The target is the bacterial ribosome-associated translation inhibitor RaiA.

Target sequence: MKLTITSRHFKAGEELESLVREALEHVRSFHDGVIGADVVLERANNACSAEFVLKLNGKTLVAKETAEDFFKAIHGAREALVRQIRKLKTKEQRWER

Starting nanobody, numbered sequentially rather than by an antibody scheme: QVQLVESGGRLVQTGGSLRLSCAASGDTSRVLAYGWFRQAPGKEREFVAAINVKDGSTYYADSVAGRFTISRDNAKNTVALQMNSLKPEDTAIYYCAALSLTRTGNSYFYWGQGTQVTVSS

The two are predicted to dock like this:
């Protein structure tokens, strides 16, 4: 899986990047077509945000969450991506039948 | 500066329980979240659990969800990890961590020295 992590207005350490990787492995377990992601972490206006741009074969899913800390922001974005994957898989099943 | 000291790691049998503790001291006023990470021999360090200081929200890695509980005692400035239904794959050095941000938004992670947990068959 190809992963790019960008930090804006703060310096993310290896440990925060590890949290992002774990969140993506969780999301990947719901769809084997995940080929990569671009993640932007940002600290602005006393808020933390995480934006995940998930790349599948021929499709892109986006989730962005803002919270008081990066643990919460990343968790929220993860859950939003899982919801989108479930909707996508329902459509894929209808097309394949 | 934030100092973190873990305790409670030991040898336990599969299916057993263990409670880790982390004492935080120093200037903790800017800490946003506390967490536990672990590293098994030959593996990368992985996230285990975290707790948000402001609202007490908790987050868990899938591999420990439902078995581990993170908690915080504000009065004693301690963070605990209750580990139940332990498995051999939980064997690792467990590290307490604190995520702190400056007024300018730079992130700093502070780490304890780690405590060894060994789960035998």
């Amino acid at each position: 899986m190809k992963l790019t992590i960008t930090s804006r207005h703060f310096k993310a350490g290896e440990e925060l990047e590890s949290l992002v990787r774990e969140a993506l492995e969780h999301v990947r377990s719901f769809h084997d077509g995940v080929i990569g992601a671009d993640v932007v972490l940002e600290r602005a206006n006393n808020a933390c945000s995480a934006e995940f741009v998930l790349k599948l074969n021929g499709k892109t899913l986006v989730a962005k969450e803002t919270a008081e800390d990066f643990f919460k922001a990343i968790h929220g974005a993860r859950e939003a991506l899982v919801r989108q994957i479930r909707k996508l898989k329902t459509k894929e099943q209808r097309w394949e039948r | 500066q934030v100092q973190l000291v873990e305790s409670g790691g030991r040898l336990v049998q599969t299916g057993g329980s263990l409670r880790l503790s982390c004492a935080a001291s120093g200037d903790t006023s800017r800490v946003l979240a506390y967490g536990w990470f672990r590293q098994a021999p030959g593996k990368e360090r992985e996230f285990v659990a975290a707790i948000n200081v402001k609202d007490g929200s908790t987050y868990y890695a899938d591999s420990v969800a439902g078995r581990f509980t993170i908690s915080r005692d504000n009065a004693k400035n301690t963070v605990a990890l209750q580990m139940n239904s332990l498995k051999p794959e939980d064997t690792a050095i467990y590290y307490c961590a604190a995520l702190s941000l400056t007024r300018t938004g730079n992130s700093y992670f502070y780490w304890g020295q780690g405590t060894q947990v060994t789960v035998s068959s």

All structures and changes in binding described here are computational predictions, and none has been confirmed by measurement.

## Mutant 1: G105D+F109L

The CDR3 edits G105D+F109L are predicted to improve binding greatly. The starting nanobody cannot be placed reliably on RaiA, whereas this mutant can. Its D105 lies against target F10 and shares a backbone hydrogen bond with K11, while its L109 meets target E15, L19 and F71. Leucine plausibly suits this largely nonpolar patch, although neither edit can be credited alone. Both are kept in the baseline, the design against which the next mutant is judged.

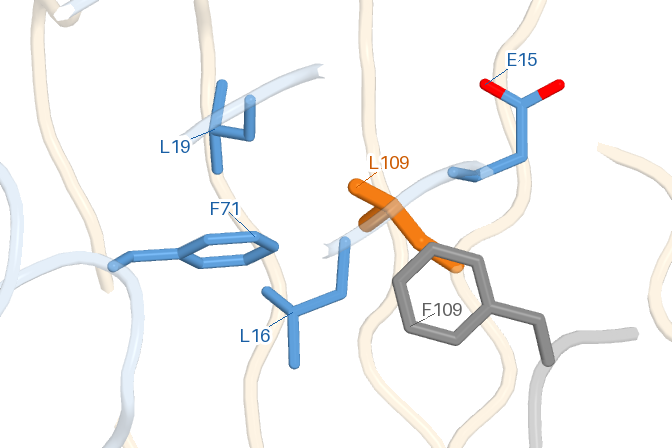
F109L beside target E15, L16, L19 and F71, with the old side chain gray, the new one orange and target residues blue. Only one of the repeated predictions is pictured each time, with dashes for its possible hydrogen bonds; a bond that most other predictions lack is treated as absent in the text.

## Mutant 2: Y59R+S107E

Y59R+S107E is predicted to impair binding severely and is discarded. In the baseline, Y59 of CDR2 rests on target K72 and H75, while S107 of CDR3 touches target F10 and hydrogen-bonds to the backbone of K11 and G13. The mutant yields no dependable complex. Arginine may be repelled by target K72, or glutamate may fit poorly against the target loop.

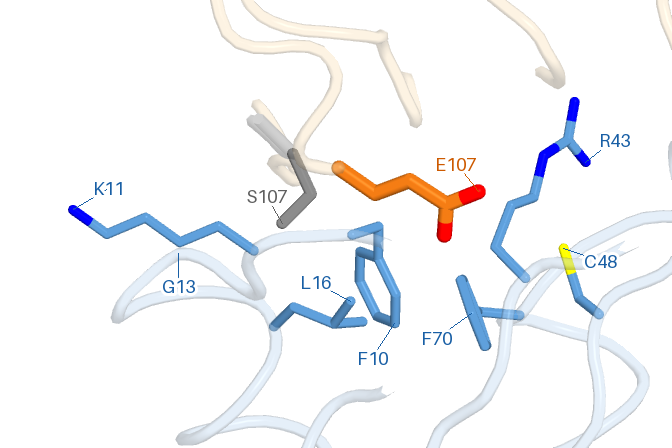
S107E overlaid on the baseline pose, with target F10, K11, G13, L16, R43, C48 and F70.

## Mutant 3: L109E

L109E is also predicted to impair binding greatly, so leucine stays. The baseline side chain contacts target E15, L19 and F71, but with glutamate no reliable binding mode emerges. A carboxylate would probably be costly to bury against nonpolar side chains, particularly beside the target's negatively charged E15.

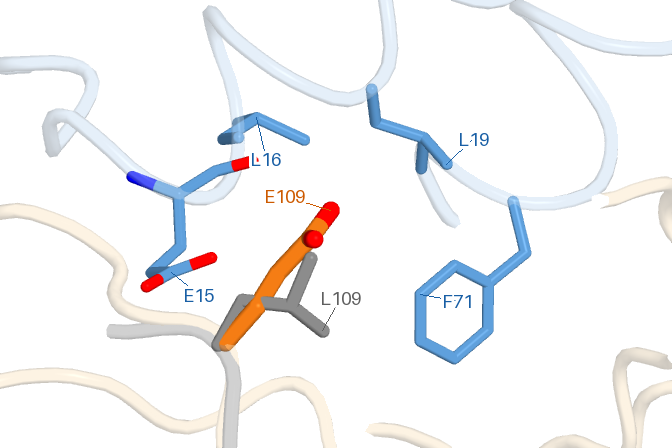
L109E overlaid on the baseline pose, with target E15, L16, L19 and F71.

## Mutant 4: S107L

S107L is predicted to improve binding substantially and joins the baseline. Serine's side-chain hydrogen bonds are lost, but leucine reaches beyond target F10 to L16 and F70, and its backbone bonds with G13 as well as K11. Elsewhere, binder A97 gains contact with target F71, and binder L109 with target L16.

The binder also gives up packing from N52 to target E68 and from L101 to target R43, along with a hydrogen bond from S57 to target K72. The added nonpolar burial and backbone pairing appear to outweigh these losses.

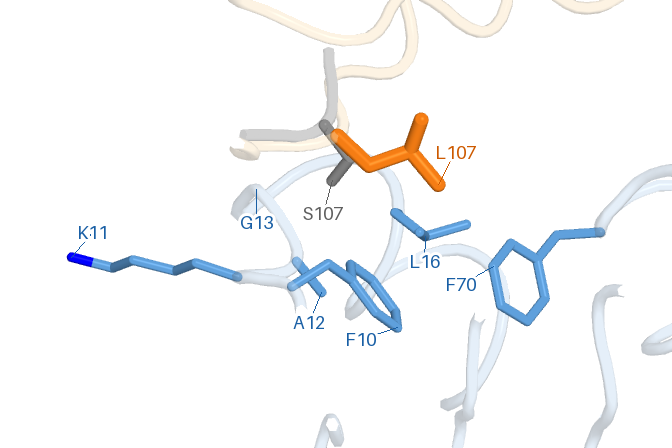
S107L with target F10, K11, A12, G13, L16 and F70.

## Mutant 5: Y59D

In CDR2, Y59D is predicted to impair binding sharply and is rejected. Tyrosine spans target K72 and H75, whereas aspartate reaches only K72. New contacts from binder A50 and S57 to target K72, and from binder N52 to target E68, do not compensate. An acid beside a lysine might seem attractive, but the ring's coverage of the helix apparently matters more.

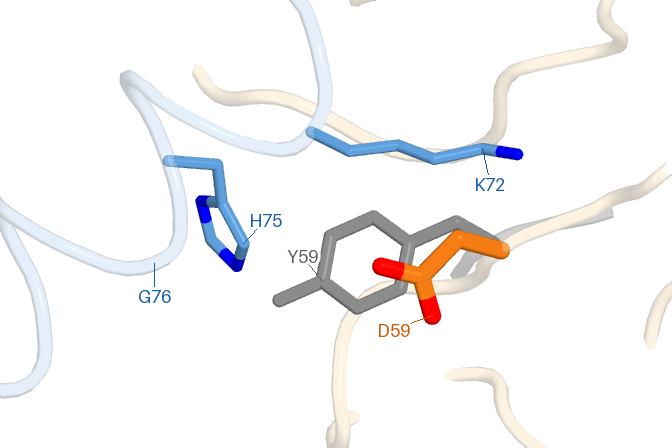
Y59D with target K72, H75 and G76.

## Mutant 6: L99Y

The CDR3 edit L99Y is predicted to impair binding greatly, leaving the baseline unchanged. Leucine sits against target F70 and F71, and the mutant cannot be positioned with confidence. Although aromatic rings can pack well together, tyrosine is probably too long, rigid or polar for this space.

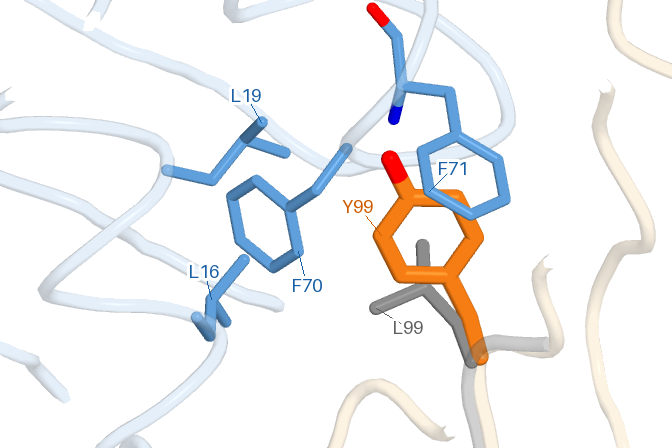
L99Y overlaid on the baseline pose, with target L16, L19, F70 and F71.

## Mutant 7: A50I

A50I, in CDR2, is predicted to impair binding severely and is dropped. Alanine's methyl group already touches target F71, and isoleucine gives no trustworthy complex. Crowding is a likely cause, since extra hydrophobic bulk helps only where there is room for it.

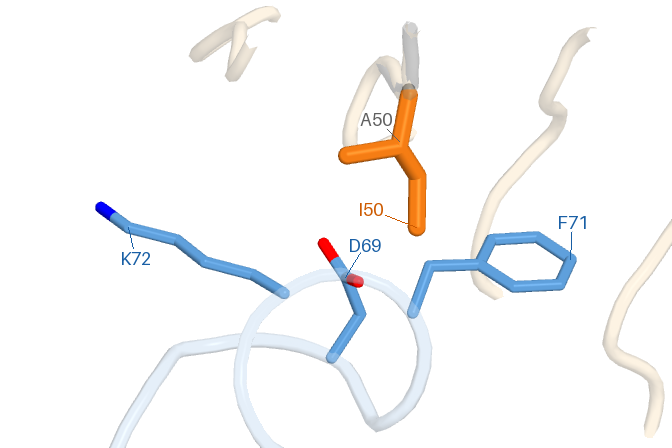
A50I overlaid on the baseline pose, with target D69, F71 and K72.

## Mutant 8: N52T+L101V

Together, N52T+L101V are predicted to impair binding greatly, and neither is kept. In the baseline, N52 of CDR2 hydrogen-bonds to the backbone of target E68, while L101 of CDR3 only grazes target R43. The mutant's placement is uncertain. Threonine may be too short to preserve the hydrogen bond, but an effect of valine on CDR3 shape cannot be excluded.

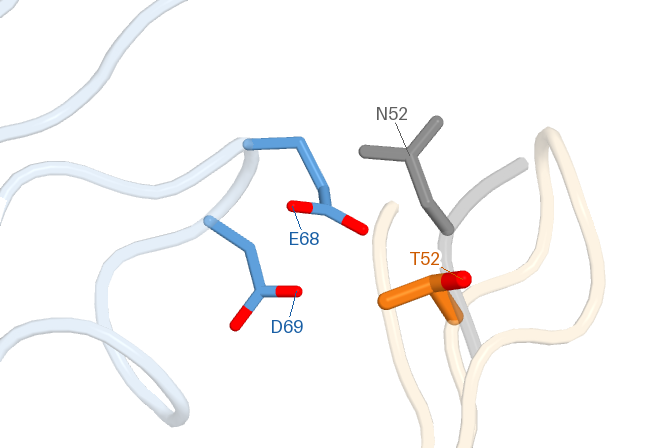
N52T with target E68 and D69.

## Mutant 9: L107G

Removing a CDR3 side chain with L107G is predicted to impair binding sharply, so leucine is retained. Glycine could in principle keep the backbone bonds to target K11 and G13, yet no reliable complex is found. It cannot replace the packing against target F10, L16 and F70, and it may also loosen the binder's loop.

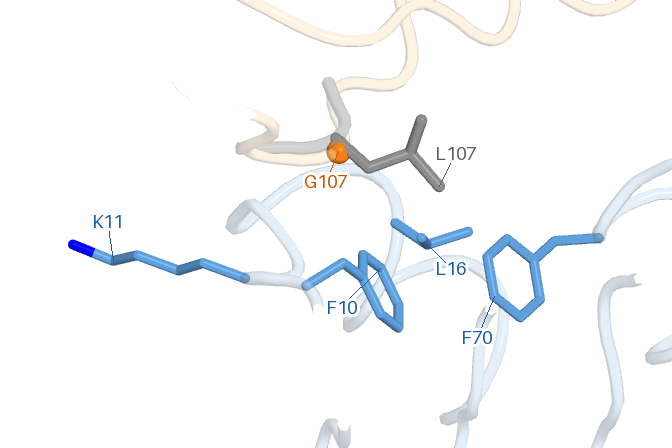
L107G with target F10, K11, L16 and F70.

## Mutant 10: Y59D+L99V

Y59D+L99V is predicted to impair binding greatly and is set aside. It alters the binder residues facing target K72 and H75 and target F70 and F71, respectively, and leaves no well-defined binding mode. Because Y59D is already unfavorable alone, this says little about valine at binder position 99.

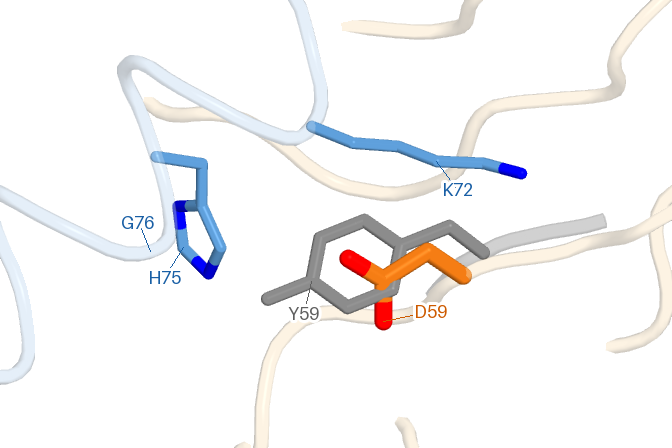
Y59D with target K72, H75 and G76.

## Mutant 11: D105Y

Within CDR3, D105Y is predicted to impair binding severely, and aspartate remains. In the baseline, this residue shares a backbone hydrogen bond with target K11, which tyrosine could in principle also form. The contacts therefore do not explain why the mutant lacks a dependable placement.

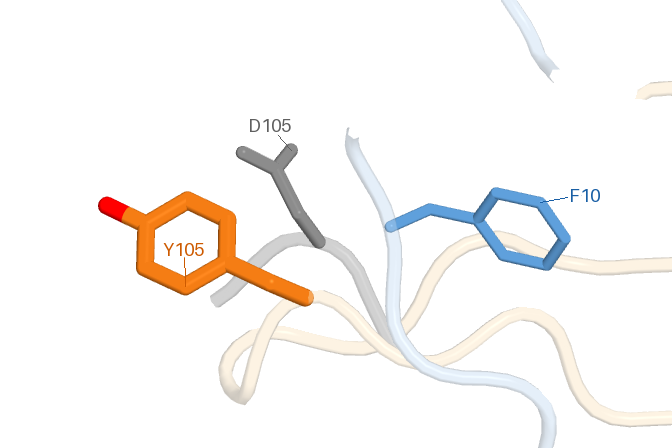
D105Y overlaid on the baseline pose, with target F10.

## Mutant 12: L107S+L109P

The pair L107S+L109P is predicted to impair binding greatly and is not adopted. Between them, the two leucines cover target F10, E15, L16, L19, F70 and F71, and without them no convincing complex is modelled. Serine reverses an earlier gain, and proline may additionally distort CDR3, though its own effect is not isolated.

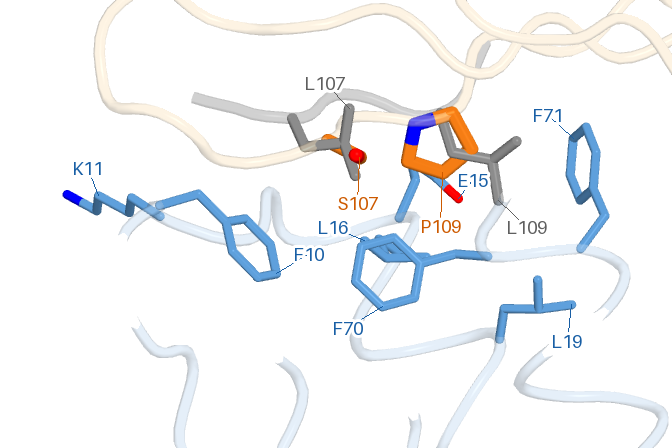
L107S+L109P overlaid on the baseline pose, with target F10, K11, E15, L16, L19, F70 and F71.

## Mutant 13: D55Q

The CDR2 edit D55Q is predicted to improve binding and is carried forward. Aspartate places a negative charge near target E68, whereas neutral glutamine lies against that residue, and binder N52 regains its packing there. Relief of charge repulsion is the simplest interpretation.

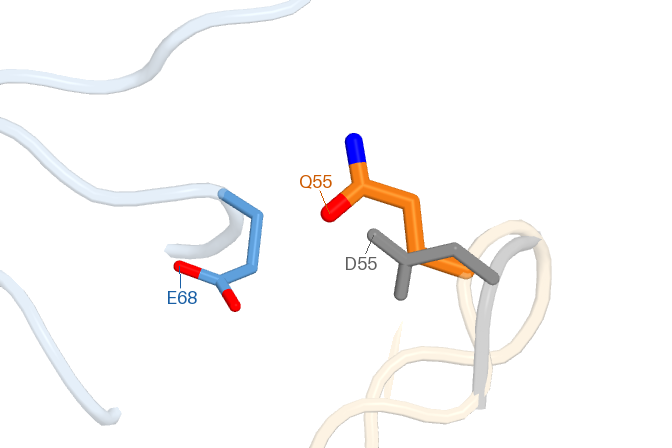
D55Q with target E68.

## Mutant 14: Y59Q

Against the new baseline, Y59Q is predicted to impair binding, so tyrosine is kept. Glutamine maintains contact with target K72 but loses H75, and a new contact between binder W111 and target L19 does not make up the difference. Aspartate loses the same contact, suggesting that bridging both helix residues matters.

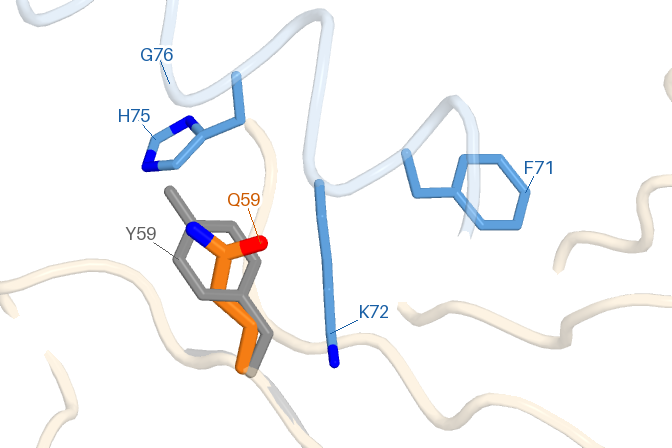
Y59Q with target F71, K72, H75 and G76.

## Mutant 15: G35A+A97M

Enlarging two small residues with G35A+A97M is predicted to impair binding sharply, and the baseline stands. G35 of CDR1 only brushes target F71, while A97 of CDR3 rests against it. The mutant has no reliable placement, perhaps because one or both edits fill the space that this ring occupies.

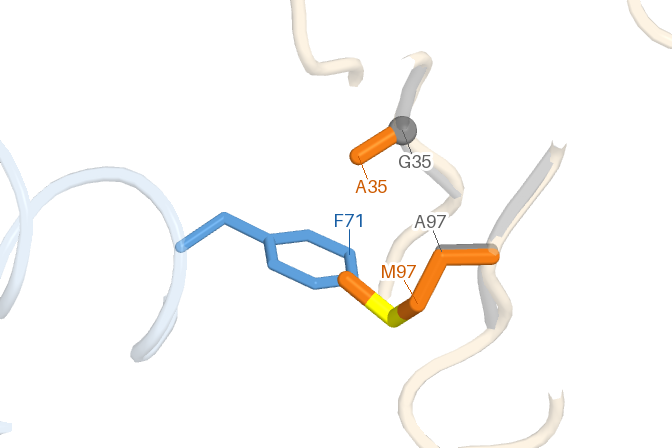
G35A+A97M overlaid on the baseline pose, with target F71.

## Mutant 16: Q55Y+L109R

Q55Y+L109R is predicted to impair binding greatly and is discarded. Binder Q55 contacts target E68, and binder L109 contacts target E15, L16, L19 and F71, but the mutant gives no credible complex. As with L109E, charge may be poorly tolerated on the nonpolar patch, although Q55Y could also contribute.

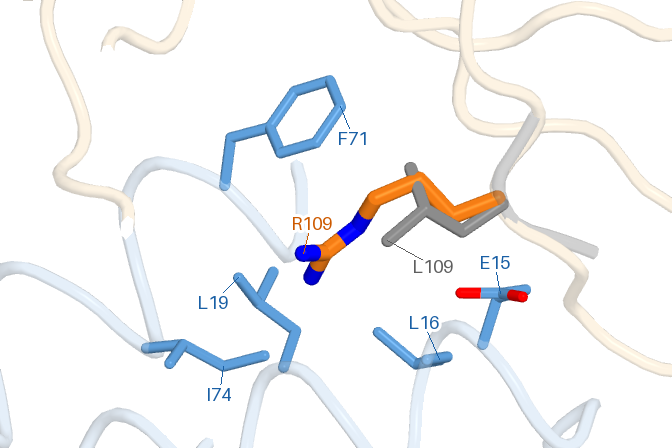
L109R overlaid on the baseline pose, with target E15, L16, L19, F71 and I74.

## The resulting design

The best design overall is mutant 13, which carries D55Q+G105D+S107L+F109L. Its interface is modelled with confidence, and it is predicted to bind far better than the starting nanobody.

Final sequence: QVQLVESGGRLVQTGGSLRLSCAASGDTSRVLAYGWFRQAPGKEREFVAAINVKQGSTYYADSVAGRFTISRDNAKNTVALQMNSLKPEDTAIYYCAALSLTRTDNLYLYWGQGTQVTVSS

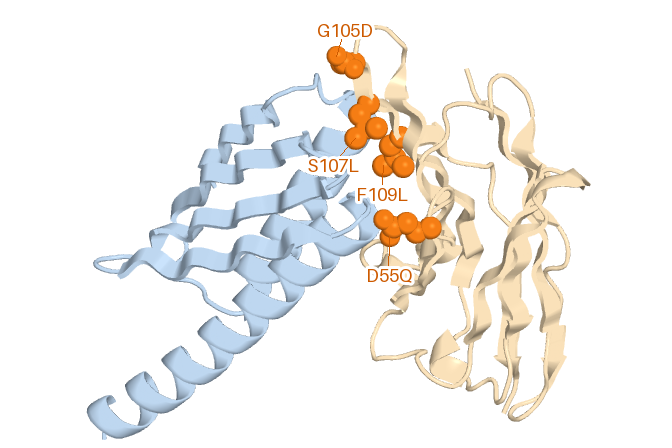
The final complex, with the target pale blue, the binder pale orange and side chains that differ from the start as orange spheres.

The predictions favor a binder that covers RaiA's nonpolar patch of F10, L16, L19, F70 and F71 with leucines at CDR3 positions 99, 107 and 109. Binder D105 and L107 add backbone pairing with the target loop at K11 and G13. Around target F71, the preference appears to be for small binder residues, most clearly A50 and, less separably, G35 and A97. In CDR2, the models favor Y59 across target K72 and H75, and neutral Q55 alongside hydrogen-bonding N52 at target E68. Framework contacts, including a salt bridge from binder R45 to target E22, extend the interface but remain untested.

The predictions argue against charge at binder position 109, serine or glycine at 107, an acid at 55, shorter polar residues at 59, tyrosine at 99 or 105, and added bulk where target F71 meets the binder.